# Tuning an antibody Fv against a YcgL domain protein

The starting design is an antibody Fv set against the YcgL domain-containing protein CGSHiEE_04830 from Haemophilus influenzae.

Target sequence: MLCAIYKSKKKLGSYLYVANREDFSLVPSVLLEHFGKPELVMMFNLLGRKALYNVDCNEVLETIKRQGFYLQIAKQDDGLFNSLSEIK

Starting design: VH: EVQLVESGAEVKKPGSSVKVSCKASGDTLSNYVISWVRQAPGQGLEWMGGIIHSLGLENYAQKFQGRVTITADESTSTAYMELSSLRSEDTAVYYCARGRYDRSSSGMKYYGMDVWGQGTTVTVSS VL: QSALTQPASVSGSLGQSVTISCTGSSSDILFLLTVSWYQQHPGKAPNLMIYDTNRASGVSNRFSGSKSGNTASLTISGLQAEDEADYYCSSYLVPWLSVFGGGTKLTVL

Computed backbone of the complex, before any changes:
Amino acid sequence: MLCAIYKSKKKLGSYLYVANREDFSLVPSVLLEHFGKPELVMMFNLLGRKALYNVDCNEVLETIKRQGFYLQIAKQDDGLFNSLSEIK
Amino acid sequence: EVQLVESGAEVKKPGSSVKVSCKASGDTLSNYVISWVRQAPGQGLEWMGGIIHSLGLENYAQKFQGRVTITADESTSTAYMELSSLRSEDTAVYYCARGRYDRSSSGMKYYGMDVWGQGTTVTVSS
Amino acid sequence: QSALTQPASVSGSLGQSVTISCTGSSSDILFLLTVSWYQQHPGKAPNLMIYDTNRASGVSNRFSGSKSGNTASLTISGLQAEDEADYYCSSYLVPWLSVFGGGTKLTVL
């Protein structure tokens, strides 16, 4: 399964994963507002042999299937993104 | 006007399962969020889980993970909630509820649970 | 039960205003991005009053919702006898993942 990975300029070190490139229609509007304009980093195969640094590919896959997106938070995020990361 | 009509009250023994139905009159359920919320006697509301059937999306509260399954049958406009391994603390009124959502390039917006069933009383007695 | 904290009860006199608070627990307050308010009279199903800061269809303009930081608030002005009910806040990030506050019993004096 391919996913599209986006970075945030407003929340440095935060990444947003969606199932289809440029399709944010399942991402909460308030989350997108806080994340800022998503900037594409890469397309990634979650079922492939490569791993993502500090991210469990199986968790990402299951979360996208369940809710339509996955949010990877920065270490030094404010309390808002920490709250969002508990939706898995 | 849309109405959600739930199945009748049930009396169950511990360890059994219950399946409550929720039928929409006047509309379909497939393009809405369908949620199940329970309320034990004298207690508050407790969200159990929800689905968007047309999108194949679902989520359950961690407390119920592994015991609850929410499904829908489009041909009958009926949603179901099945709760297994029943205990006495599962005695409650079980509500189904419908909510609208919009999807756009700006993301998803949810408008709350605007239509509720009348509730189904499930009693689990040992 | 909940990551959302509400006072157990509030009271107000006829014609006055009351505010019911809904506060997220600790620094991990994921559910206050979008808050709804429900009214429940005894023996009846809940009724949607406010979604985010907007009134649901048919709801009196005496009901208003607001949020600031980690707290959402429901304000009821011009209290009437029929406003006596239980009130629940609910937070949702995505529509199929929600949580309710513990509820607040409003008594109209």

All structures and binding effects here are model predictions, and experiments might show otherwise. Numbering runs sequentially along each chain. Binder residues are marked heavy or light, and unmarked residues belong to the target.

In CDR-H3, heavy Met108 rests on Leu26 and forms backbone hydrogen bonds with Val27 and Ser29, while heavy Arg103 bonds to Ser25. In CDR-H2, heavy Leu57 also touches Leu26, and heavy Asn59 bonds to Arg66. The light chain covers Pro28, Gln67, Phe69, Leu80, Leu84 and Ile87. Each step mutates the parent, the best design so far, and is compared with it.

## CDR-H3 and CDR-L1

Step 1. If heavy Met108Ile is made, predicted binding improves slightly. Isoleucine keeps the backbone bonds and the Leu26 contact, and adds packing against Val27 and Pro28. Its compact, branched shape probably suits this nonpolar stretch of loop. The mutation is carried forward.

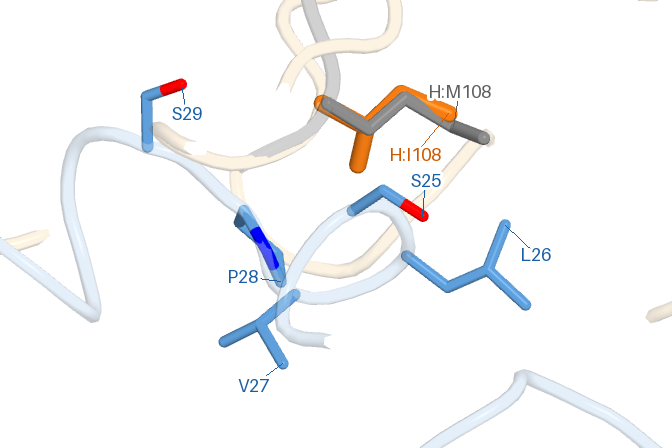
Heavy Met108Ile beside target Leu26 to Ser29, with the old side chain gray, the new one orange and target residues blue. Here and below, any dashes link polar atoms that lie close in one sampled model; only those that persist from model to model count as bonds in the text.

Step 2. With light Leu32Ile, the Fv is predicted to bind much like the parent. The side chain adds Val30 and Leu84 to its contacts with His34 and Leu80. However, the pose shifts and brings light Asp28 near Asp78, where repulsion may offset the extra packing. The parent stays.

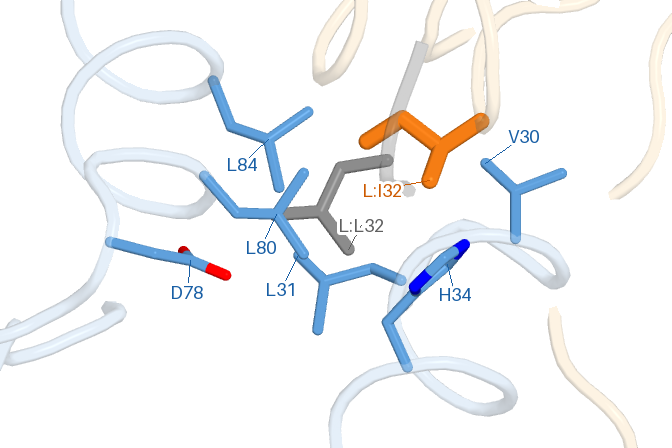
Light Leu32Ile with target Val30, His34, Asp78, Leu80 and Leu84.

Step 3. Heavy Ile108Tyr is computed to be highly unfavorable and is dropped. Tyrosine retains isoleucine's partners and adds a bond to Ser29, so local contacts do not explain the loss. The bulky ring may force the accompanying pose shift, in which heavy Asn59 loses its bond to Arg66.

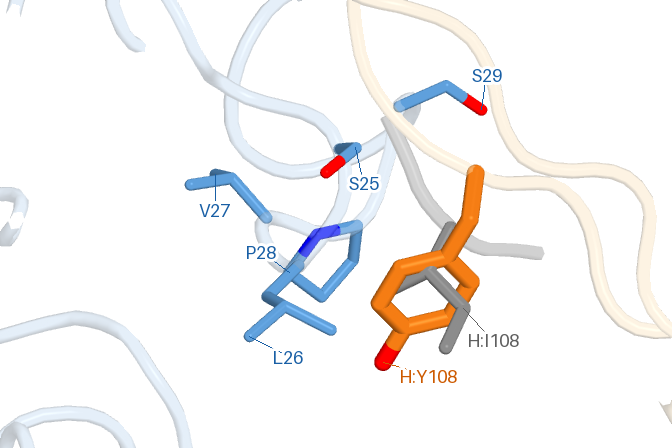
Heavy Ile108Tyr along target Ser25 to Ser29.

## The target loops around Gln67 and Leu26

Step 4. Swapping in light Trp96Gln is expected to make a slightly stronger binder. Tryptophan lies against Gln67, whereas glutamine hydrogen-bonds to the backbone of Arg66. As the pose adjusts, heavy Asn59 and heavy Arg103 gain bonds to the target backbone too. A smaller, polar side chain seems to suit this polar edge, and it joins the parent.

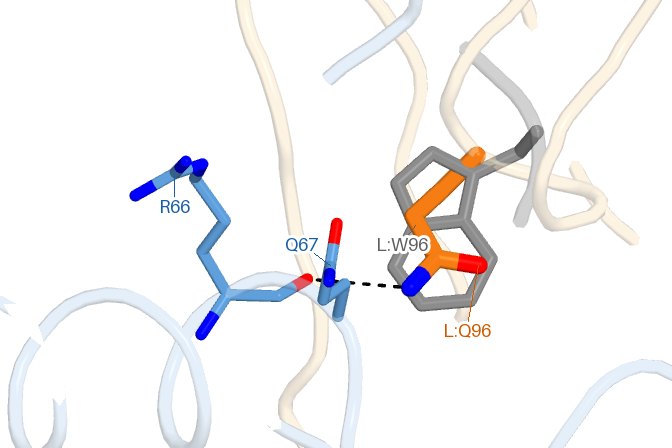
Light Trp96Gln near target Arg66 and Gln67, with the old binder laid onto the new pose.

Step 5. Here heavy Gly107Phe lowers predicted binding. Glycine only grazes the target, while phenylalanine meets Ser29 and makes a backbone bond with Phe24. Yet the Fv moves, and heavy Leu57 and heavy Arg103 both leave Leu26. Making room for the ring apparently costs more than it returns, so glycine stays.

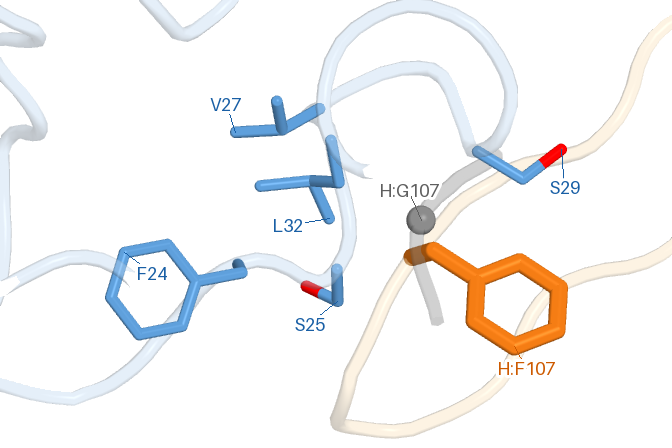
Heavy Gly107Phe with target Phe24, Ser25 and Ser29.

Step 6. If light Val94Ile is made, modelled binding hardly changes. Both residues touch Pro28, Gln67 and Phe69, so the extra carbon finds no new partner. The mutation is not kept.

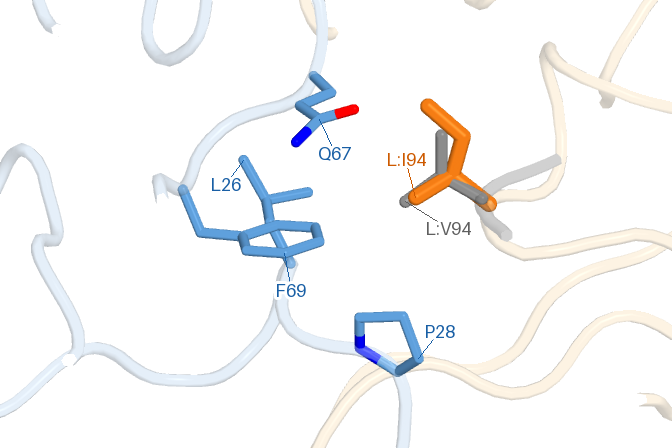
Light Val94Ile against target Pro28, Gln67 and Phe69.

Step 7. With heavy Leu57Thr, the Fv is predicted to bind more loosely. Leucine reaches Leu26, but the shorter, more polar threonine merely brushes Lys65 and Arg66 in a shifted pose. Lost hydrophobic contact is a likely cause, and leucine is retained.

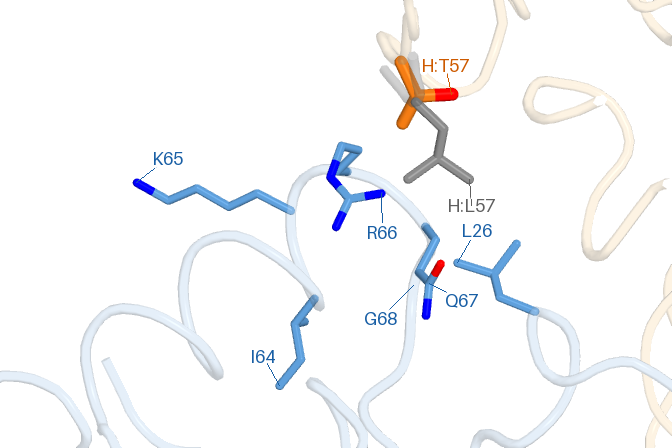
Heavy Leu57Thr with target Leu26, Lys65 and Arg66.

## The light-chain surface

Step 8. Light Leu93Phe is computed to be roughly neutral. The ring keeps Leu84 and trades Ile87 for Pro28, Leu31 and Phe69. Meanwhile heavy Asn59 lets go of Arg66, which may cancel the benefit of broader packing. The parent is unchanged.

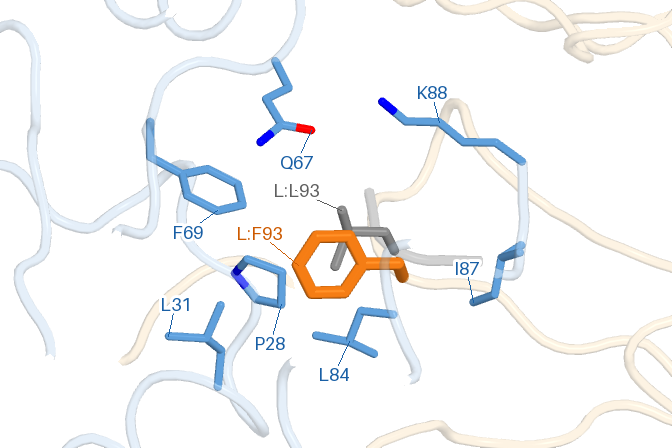
Light Leu93Phe among target Pro28, Leu31, Phe69 and Leu84.

Step 9. Swapping in light Tyr92Val is expected to leave an about equally good binder. Tyrosine only skims Ile87 and valine has no lasting contact, suggesting that this parent relies little on the position. Tyrosine stays.

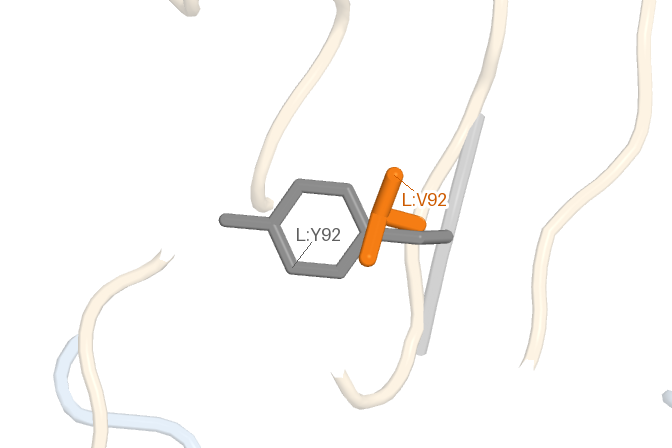
Light Tyr92Val, with no target residue close enough to draw.

Step 10. Here light Leu97Ala keeps predicted binding about level. Alanine gives up most of leucine's contact with Ile87, but the pose shifts and heavy Trp47 and heavy Asn59 meet that residue instead, perhaps compensating. The mutation is set aside.

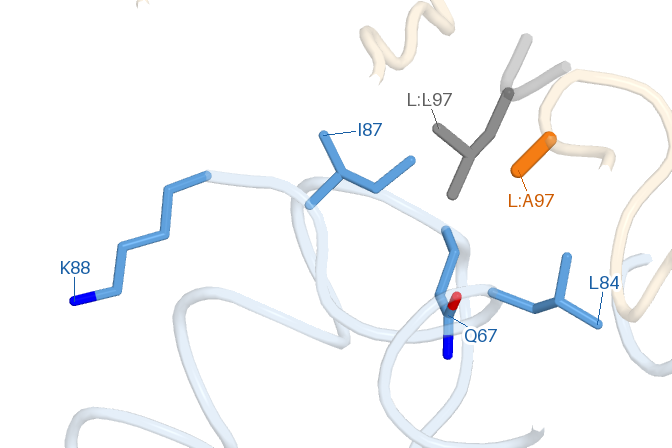
Light Leu97Ala near target Leu84 and Ile87.

Step 11. If light Ile29Gln is made, computed binding is essentially untouched. A backbone bond to Ser83 gives way to contact with Ile73 as the Fv repositions. The exchange appears even, and the parent stands.

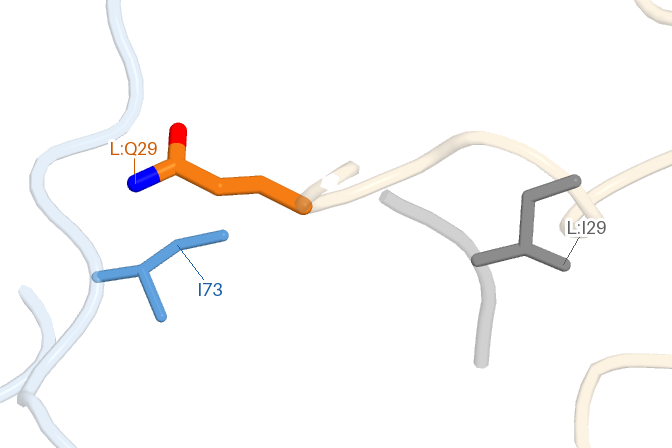
Light Ile29Gln beside target Ile73, with the old binder laid onto the new pose.

## Around target Arg66 to Ile73

Step 12. With light Val94Tyr, the Fv is predicted to bind more tightly. Tyrosine leaves Pro28 and Gln67, lies along Phe69, Leu71 and Ile73, and hydrogen-bonds to the Leu71 backbone. The pose also changes, with heavy Glu58 replacing heavy Asn59 as the partner of Arg66. Either the ring's fit or this rearrangement could supply the gain. This design becomes the parent.

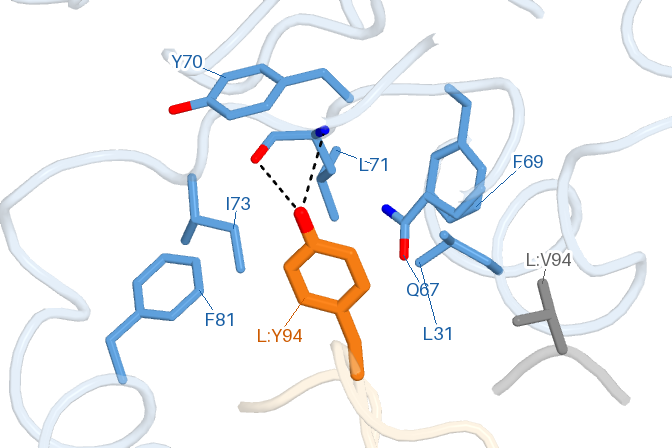
Light Val94Tyr with target Phe69, Leu71 and Ile73, with the old binder laid onto the new pose.

Step 13. Heavy Leu57Tyr is modelled as highly unfavorable. The ring keeps Leu26 and Gln67 and adds Lys65, Arg66 and Gly68. In the shifted pose, however, heavy Glu58 loses its backbone bond with Arg66 and light Tyr94 loses Phe69. The larger residue probably gains local contact by displacing the rest of the interface, and it is discarded.

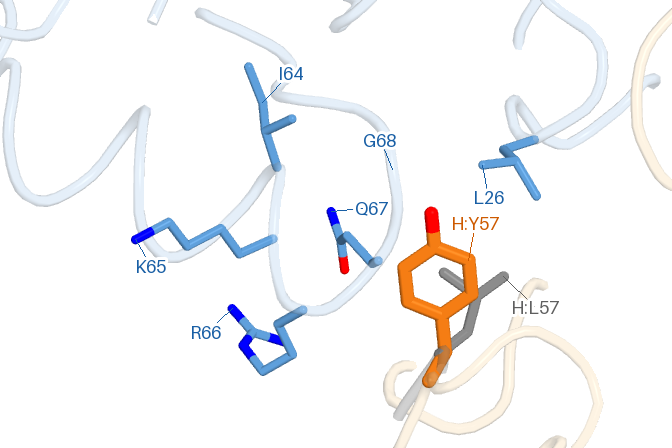
Heavy Leu57Tyr with target Leu26 and Lys65 to Gly68.

Step 14. Swapping in light Tyr94Gly is expected to give a binder about as good as the parent. Glycine holds none of tyrosine's contacts, although light Leu30 picks up Leu71 as the pose moves. The ring is therefore unlikely to be the whole explanation for step 12. Since isoleucine matches valine and glycine matches tyrosine, removing a beta-branched side chain may be what helps. Tyrosine is retained.

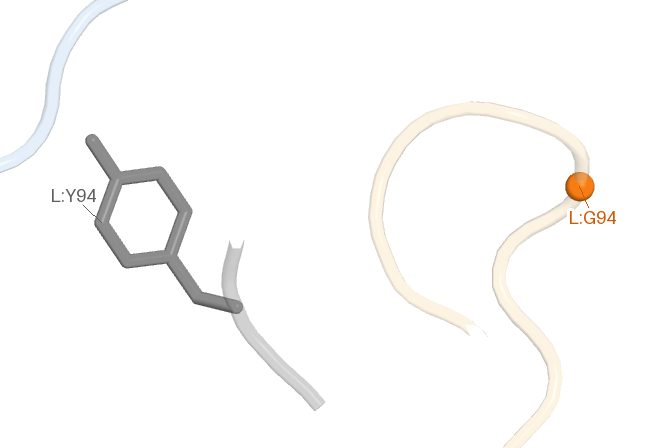
Light Tyr94Gly, with the old binder laid onto the new pose and no target residue close enough to draw.

## CDR-L1 and target His34

Step 15. Here light Ile29Ser keeps predicted binding roughly steady. Nonpolar contact with Leu80 is replaced by hydrogen bonds to Lys11 and His34. Such bonds compete with water, which may be why they bring no net gain. The parent stays.

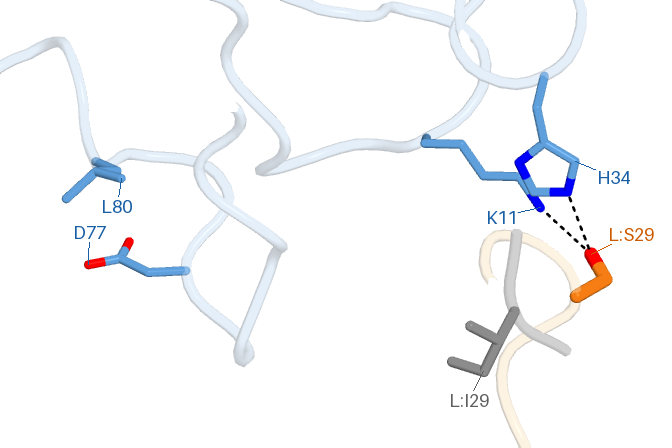
Light Ile29Ser with target Lys11, His34 and Leu80.

Step 16. If light Leu32Ile is made on this newer parent, predicted binding is again about the same. Leucine now has no stable contact, while isoleucine reaches Val30 and His34 in a shifted pose. These contacts seem to add little, and the mutation is not kept.

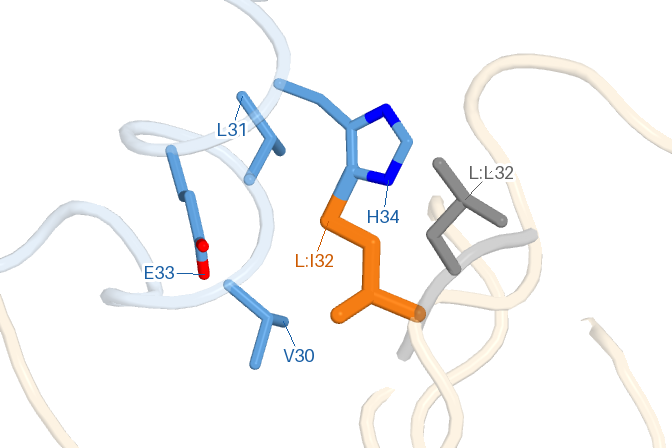
Light Leu32Ile near target Val30 and His34.

## The interface as a whole

The best design comes from step 12 and carries heavy Met108Ile + light Trp96Gln + light Val94Tyr. It is predicted to bind far better than the start, and its interface is modelled with confidence.

Final design: VH: EVQLVESGAEVKKPGSSVKVSCKASGDTLSNYVISWVRQAPGQGLEWMGGIIHSLGLENYAQKFQGRVTITADESTSTAYMELSSLRSEDTAVYYCARGRYDRSSSGIKYYGMDVWGQGTTVTVSS VL: QSALTQPASVSGSLGQSVTISCTGSSSDILFLLTVSWYQQHPGKAPNLMIYDTNRASGVSNRFSGSKSGNTASLTISGLQAEDEADYYCSSYLYPQLSVFGGGTKLTVL

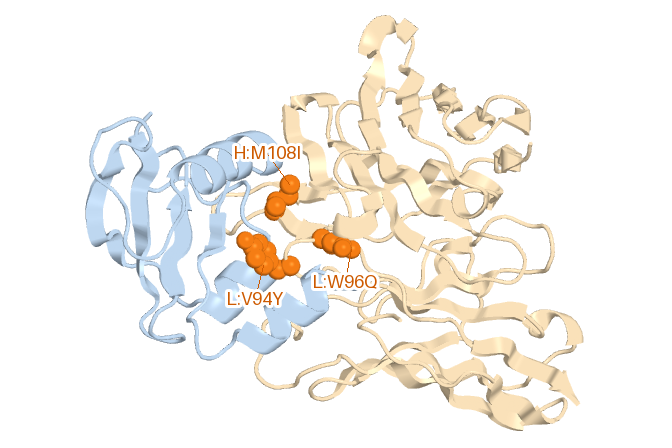
The final complex, with the target pale blue, the binder pale orange and side chains that differ from the start as orange spheres.

The predictions favor a close fit around the target loop from Ser25 to Ser29. Heavy Ile108 covers Leu26 to Pro28 and pairs with the loop's backbone, heavy Arg103 bonds to Ser25, and heavy Leu57 spans Leu26 and Gln67. Medium-sized aliphatic side chains do best among those tried at heavy 57 and 108, and glycine beats phenylalanine at heavy 107. Aromatic rings at these three positions are best avoided even when they add contacts, as is threonine at heavy 57.

On the light chain, the predictions slightly favor polar glutamine over tryptophan at 96. At light 94 they favor tyrosine, lying along Phe69 to Ile73, over valine, though glycine does about as well. Light 29, 32, 92, 93 and 97 tolerate the substitutions tried without predicted gain, so the light-chain surface looks forgiving, while the heavy chain needs side chains of closely matched size.